Student: The target is an SCP2 domain-containing protein from Verrucomicrobiota.

Target sequence: MNALETLIAEAATRRLGGAGRVTALTLGTEDVDVTVELDGQPAPVSFRAEGLRWSVQGGDFRLTFAAARCSLPWLHALLQAWAEKTGRTVTFPDELRFLPLKLRLRRAD

Starting minibinder: SRAEARAALEALDRKARRLLERRGDREEVERVERQIRAFFRRFKDSPRSFRLFRILAEEDGLGRLFFFFLA

Modelled complex:
Amino acid sequence: MNALETLIAEAATRRLGGAGRVTALTLGTEDVDVTVELDGQPAPVSFRAEGLRWSVQGGDFRLTFAAARCSLPWLHALLQAWAEKTGRTVTFPDELRFLPLKLRLRRAD
Amino acid sequence: SRAEARAALEALDRKARRLLERRGDREEVERVERQIRAFFRRFKDSPRSFRLFRILAEEDGLGRLFFFFLA
């Protein structure tokens, strides 16, 4: 993992609140692969998002994706239903911490 | 605790049903519920693991879990 990927993985581990740990993260220009080890489970869980695009609208950092997958079948099913409900879009207040992602990820326009 | 763990499971189960029923596939709902219960059974002696269920049950929990790299 490079420095950016390491910082993201450490932040993500903190958000898991002790439920697990991010052990690998690969960030491309339009995709991401993440591996998480969950406490009490023998096998790691993988997540992948594809077709990532970013934009800024009305002070919000906006991320869209074409596809998202998870190696746990039940979580994958929930992920698909959630993606349909949200229109494959995630929004955050735009902050300077997103600058490295803006430089790495493909812009939506 | 066991009470917190059971509450987290029940909350996740309700959220899973709400999300999946929108898609109209009753077999999918039943399959996912079975898989969640099987997963919980493996976790039940790991008190930190219930935190995942609590996160997933929150309104933005799936977004936080899947896009936690943006936090």

All structures and binding effects here are computed, not measured.

What happens with binder leucine 52 to isoleucine and phenylalanine 66 to histidine?

Tutor: Leu52 touches the target's Leu38, and Phe66 its Phe47 and Leu79. Predicted affinity falls sharply, and no reliable complex emerges. Polar histidine may suit that oily patch poorly, though either replacement could be responsible.

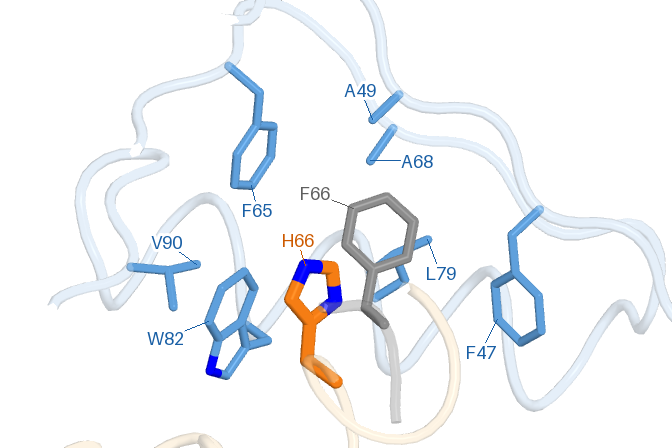
Phenylalanine 66 to histidine near target Phe47 and Leu79, with the old side chain gray, the new orange and target residues blue. The close-ups each come from a single predicted structure, whose polar contacts are dashed; a bond that most other predictions lack is treated as absent in the text.

Student: And leucine 20 to valine with arginine 48 to phenylalanine?

Tutor: Leu20 rests on the target's helical Ala77 and Leu78, and Arg48 on its loop residue Gly18. The pair is predicted to be very harmful, leaving the binding position uncertain. Valine may fall short, or phenylalanine crowd the loop.

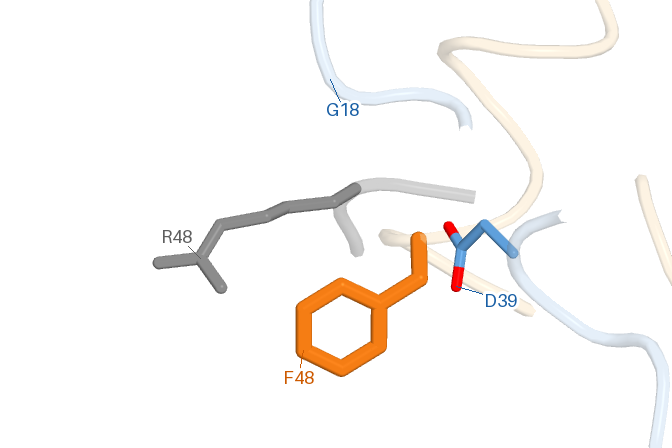
Arginine 48 to phenylalanine near target Gly18 and Asp39.

Student: Leucine 19 to phenylalanine and arginine 51 to lysine?

Tutor: Leu19 meets target Trp82, while Arg51 hydrogen-bonds to the target backbone at Gly17. Predicted affinity falls steeply. Yet lysine keeps the bond and phenylalanine reaches target Ala81, Trp82 and Lys85, so the contacts don't explain it.

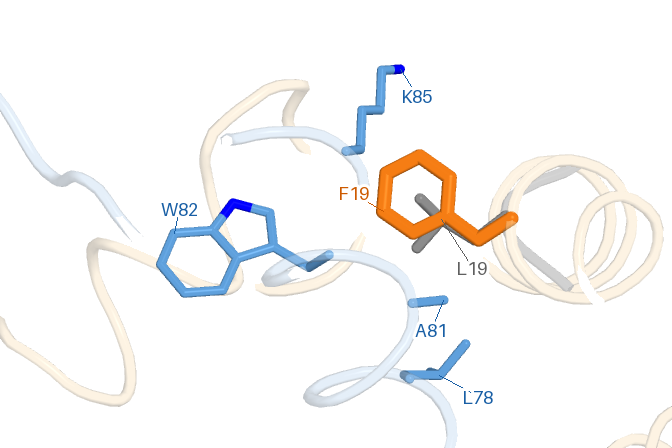
Leucine 19 to phenylalanine beside target Ala81, Trp82 and Lys85.

Student: How about leucine 12 to phenylalanine with serine 49 to arginine?

Tutor: Leu12 lies against target Trp74, and Ser49 grazes target Asp39. This mutant is predicted to be harmless but no better, so the starting design remains the template. Phenylalanine adds target Leu78, arginine finds no stable partner, and contacts lost elsewhere may cancel any gain.

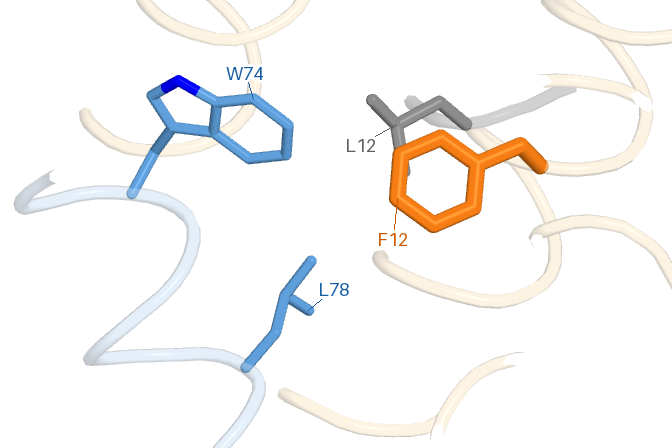
Leucine 12 to phenylalanine beside target Trp74 and Leu78.

Student: Arginine 48 to glycine, leucine 52 to phenylalanine and leucine 65 to proline?

Tutor: The old residues touch the target at Gly18, at Leu38, and at Phe47 and Leu75, respectively. Predicted affinity rises, and this mutant becomes the template. Phe52 keeps Leu38, Gly48 skims the loop, and Pro65 has no lasting contact. Less bulk by the loop and more against Leu38 may help, but the credit can't be divided.

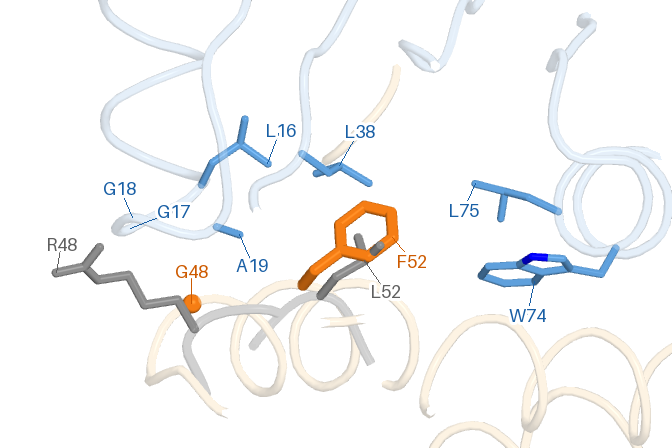
Arginine 48 to glycine and leucine 52 to phenylalanine near target Gly18 and Leu38.

Student: Arginine 22 to glutamate and glutamine 35 to glutamate?

Tutor: Arg22 leans on target Lys85, and Gln35 on target Trp74. Together these are predicted to be harmful. Glu22 gains a salt bridge with Lys85 and Glu35 a hydrogen bond to Trp74's backbone, but losses elsewhere, including binder Ala71's bond to target Arg97, may outweigh them.

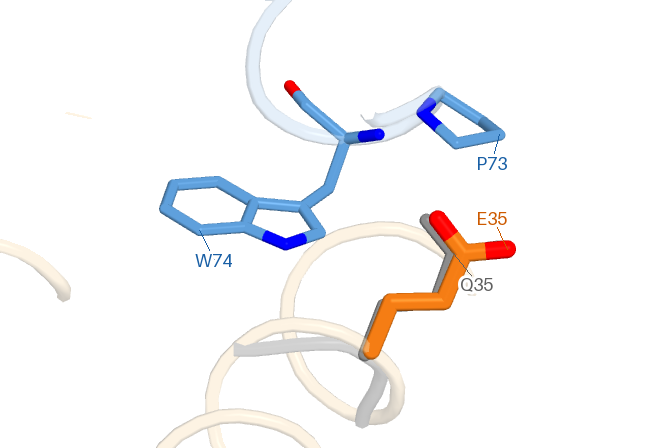
Glutamine 35 to glutamate beside target Pro73 and Trp74.

Student: What about glycine 48 to lysine with phenylalanine 69 to tyrosine?

Tutor: Gly48 skims the target loop around Gly18, and Phe69 contacts target Ile8 and Leu25. Predicted affinity falls. Lysine makes only glancing contacts, and tyrosine shifts to target Ala12 and Arg15, perhaps because its hydroxyl suits the nonpolar site poorly.

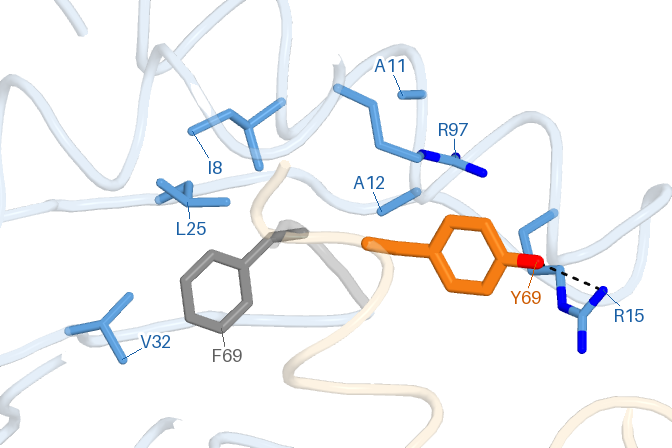
Phenylalanine 69 to tyrosine among target Ile8, Ala12, Arg15 and Leu25.

Student: Leucine 20 to phenylalanine and arginine 42 to methionine?

Tutor: Leu20 sits on target Ala77 and Leu78, while Arg42 brushes target Gly40 and Gln41. There is a large fall in predicted affinity, with no dependable arrangement. Given the valine mutant, position 20 may need leucine's shape, though neither replacement comes alone.

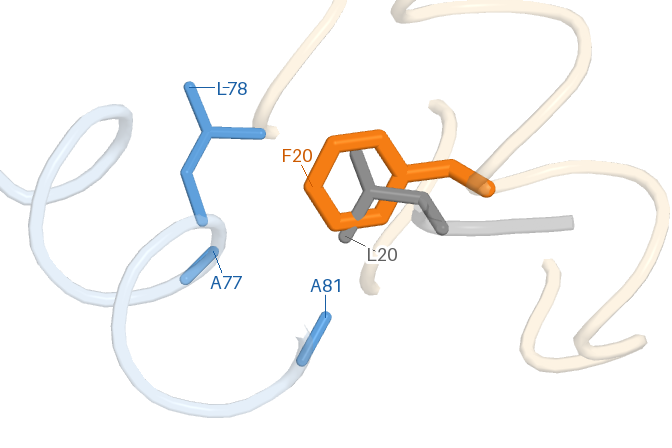
Leucine 20 to phenylalanine, overlaid on the template's pose, near target Ala77, Leu78 and Ala81.

Student: Phenylalanine 66 to leucine and phenylalanine 69 to glycine?

Tutor: Phe66 contacts target Phe47, Leu75 and Leu79, and Phe69 target Ile8 and Leu25. The pair is predicted to be helpful and joins the template. Leu66 lies along the target strand from Phe47 to Ala49, while Gly69 hardly touches anything. Shedding two rings may let the binder settle differently: its Phe52 now reaches target Leu75, and its Ser46 bonds to the backbone of target Asp39.

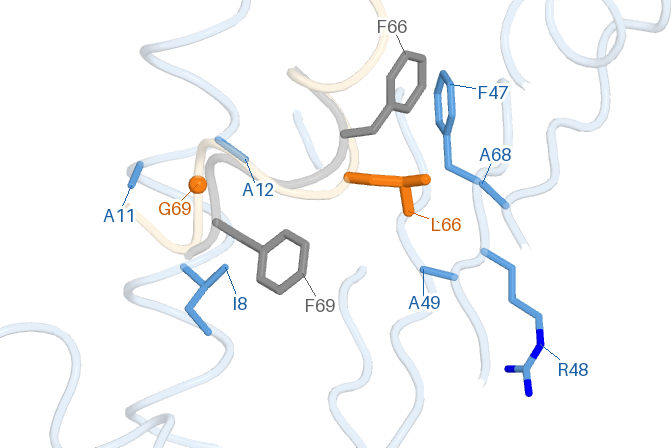
Phenylalanine 66 to leucine and phenylalanine 69 to glycine near target Phe47, Ala49 and Ile8.

Student: Leucine 19 to phenylalanine, arginine 23 to histidine and phenylalanine 39 to methionine?

Tutor: Leu19 and Arg23 share target Ala81, while Phe39 nestles against target Gln41, Leu72 and Trp74. Predicted affinity falls drastically, and the model cannot place the binder reliably. Losing the ring beside Trp74 is one plausible cause.

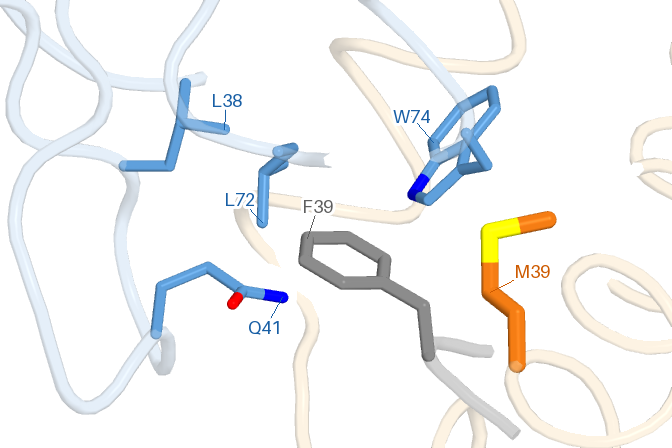
Phenylalanine 39 to methionine near target Gln41, Leu72 and Trp74.

Student: Valine 32 to arginine with phenylalanine 52 to tyrosine?

Tutor: Val32 touches target Trp74 and Leu78, and Phe52 target Leu38 and Leu75. These replacements are predicted to be severely harmful, with no convincing complex. Both bring polar groups to hydrophobic surfaces, where shedding water is probably costly.

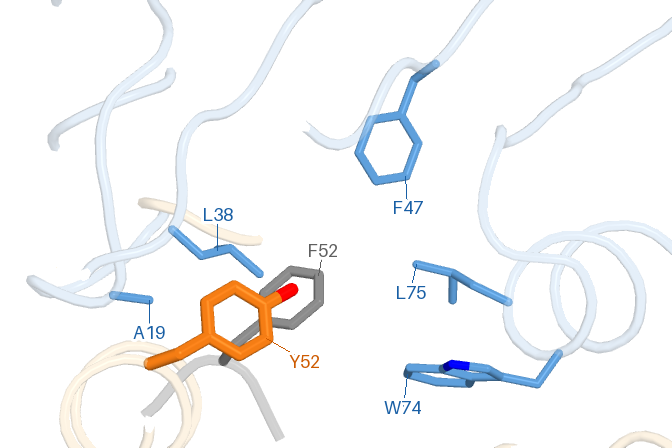
Phenylalanine 52 to tyrosine, overlaid on the template's pose, near target Leu38 and Leu75.

Student: Arginine 23 to leucine, phenylalanine 39 to leucine and alanine 71 to glutamate?

Tutor: Arg23 meets target Ala81, and Phe39 the patch around target Trp74. Ala71 touches target Phe92 and bonds through its backbone to target Arg97. Predicted affinity falls a long way, and the pose is uncertain. Leucine may cover Trp74 less well than a flat ring, but the other replacements could matter too.

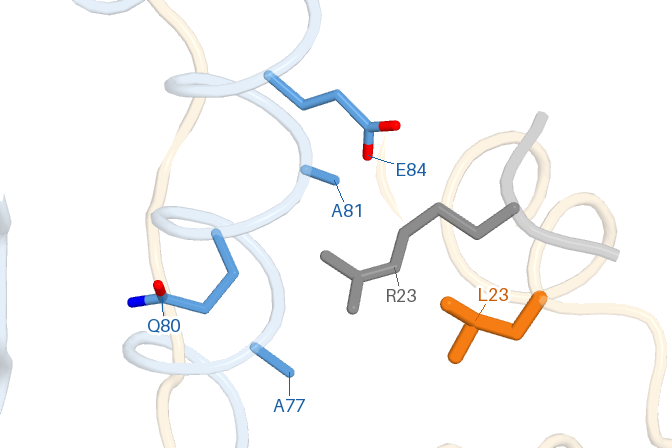
Arginine 23 to leucine, overlaid on the template's pose, near target Ala81 and Glu84.

Student: Leucine 19 to alanine and arginine 23 to glutamine?

Tutor: Both old residues contact target Ala81. The mutant is predicted to be very harmful, yielding no trustworthy pose. Shorter side chains may leave that helix uncovered, although the phenylalanine mutants suggest that size alone isn't enough at 19.

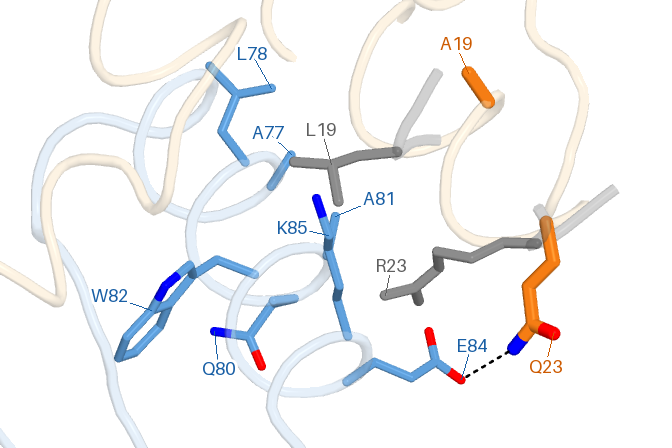
Leucine 19 to alanine and arginine 23 to glutamine near target Ala81, Trp82 and Glu84.

Student: Phenylalanine 39 to histidine and arginine 51 to tyrosine?

Tutor: Phe39 spans target Gln41, Leu72 and Trp74, and Arg51 lies on target Gly18 and Ala19. Predicted affinity falls heavily. Histidine retains only Trp74 and tyrosine finds no steady partner, so thinner packing is the likely cause.

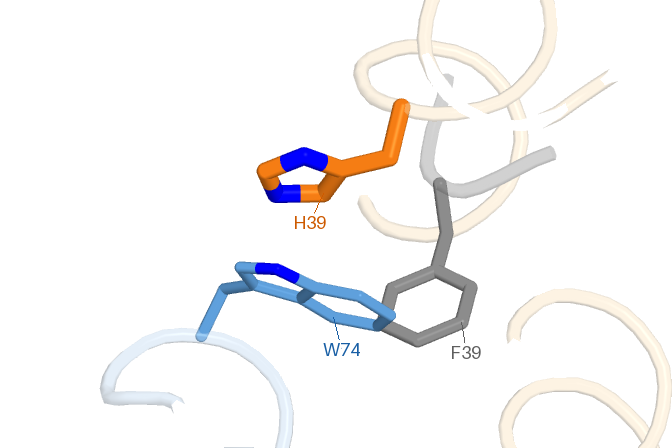
Phenylalanine 39 to histidine beside target Trp74, with the old binder overlaid on the new pose.

Student: Aspartate 13 to leucine and alanine 71 to glutamine?

Tutor: Asp13, in the binder's first helix, has no consistent target contact, while terminal Ala71 meets target Phe92 and Arg97. Predicted affinity rises, giving a new template. Leu13 stays clear of the target and Gln71 only brushes it, though binder Phe67 gains target Leu52. The contacts explain little; leucine may stabilize the helix.

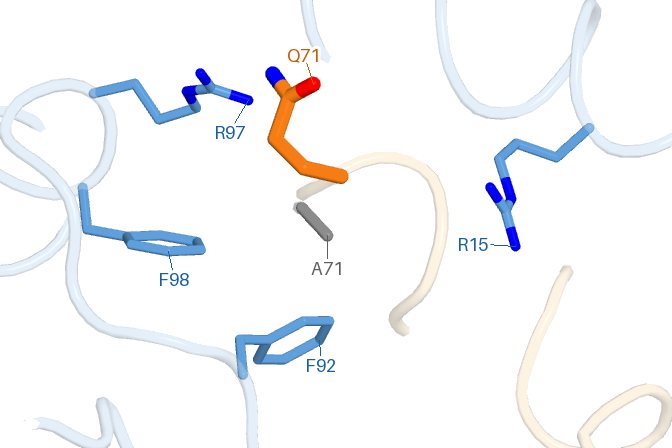
Alanine 71 to glutamine near target Arg15, Phe92 and Arg97.

Student: Isoleucine 55 to leucine, proline 65 to serine and glutamine 71 to asparagine?

Tutor: Ile55 touches target Leu16, Pro65 now meets target Phe47, and Gln71 grazes target Arg15, Phe92 and Arg97. The combination is predicted to be harmful. Leu55 adds Arg15 and Asn71 stays peripheral, but Ser65 loses Phe47 and binder Leu66 loses target Arg48 and Ala49. Looser packing on that strand may be the cost.

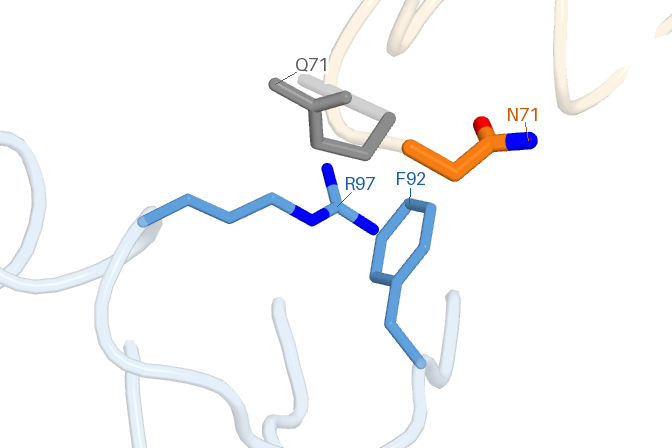
Glutamine 71 to asparagine near target Phe92 and Arg97.

Student: Isoleucine 36 to tyrosine and arginine 64 to tyrosine?

Tutor: Ile36 contacts target Trp74, and Arg64 lies against target Arg15, bonding to its backbone. Predicted affinity falls sharply. Tyr36 keeps Trp74, and Tyr64 bonds to the backbone of target Ala12 and Leu16. The rings may displace neighbours, since binder Leu56 loses Trp74 and binder Phe68 loses target Val90.

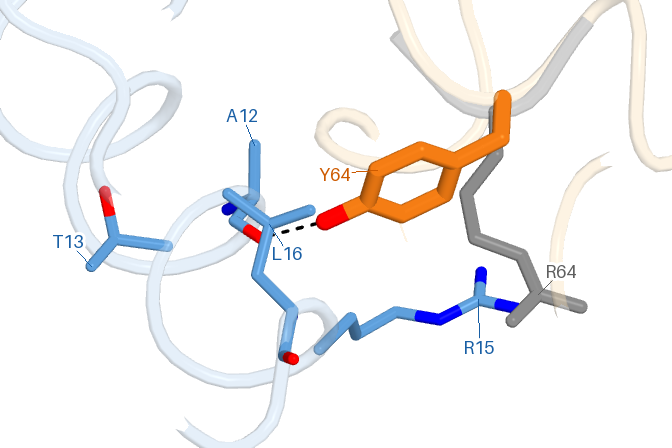
Arginine 64 to tyrosine beside target Ala12, Arg15 and Leu16.

Student: Which design is best overall?

Tutor: The template carrying Leu13, Gly48, Phe52, Pro65, Leu66, Gly69 and Gln71. Its modelled interface is confident, and its predicted affinity is far above the starting design's.

Final sequence: SRAEARAALEALLRKARRLLERRGDREEVERVERQIRAFFRRFKDSPGSFRFFRILAEEDGLGRPLFFGLQ

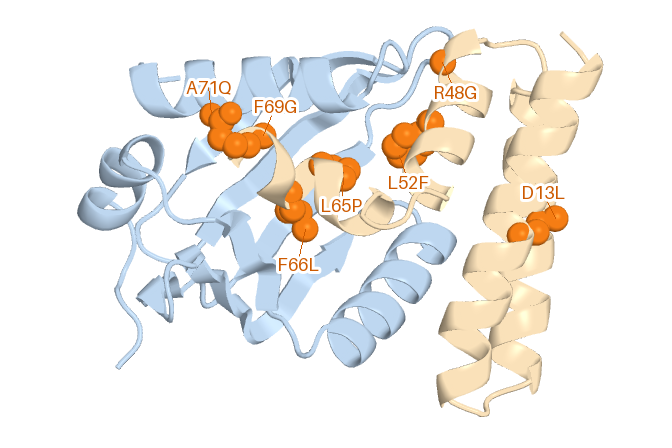
The final complex, with the target pale blue, the binder pale orange and replaced side chains as orange spheres.

Student: So what does this target want from a binder?

Tutor: The predictions favor broad hydrophobic coverage. Binder Leu12, Ile36, Phe39 and Leu56 surround target Trp74, while binder Leu20 and Val32 cover target Leu78, and Phe52 bridges target Leu38 and Leu75. In the binder's last helix, Pro65 and Leu66 meet target Phe47, and Phe67 and Phe68 cover target Val90 and its neighbours.

They also favor keeping binder Leu19 and Arg23 at target Ala81, with Arg23 forming a salt bridge to target Glu84, along with the binder's arginines at 51 and 64 and glycines at 48 and 69. They disfavor polar groups at binder positions 32, 52 and 66, resizing Leu19 or Leu20, and replacing Phe39. Because replacements always come in groups, each single-position preference is an inference.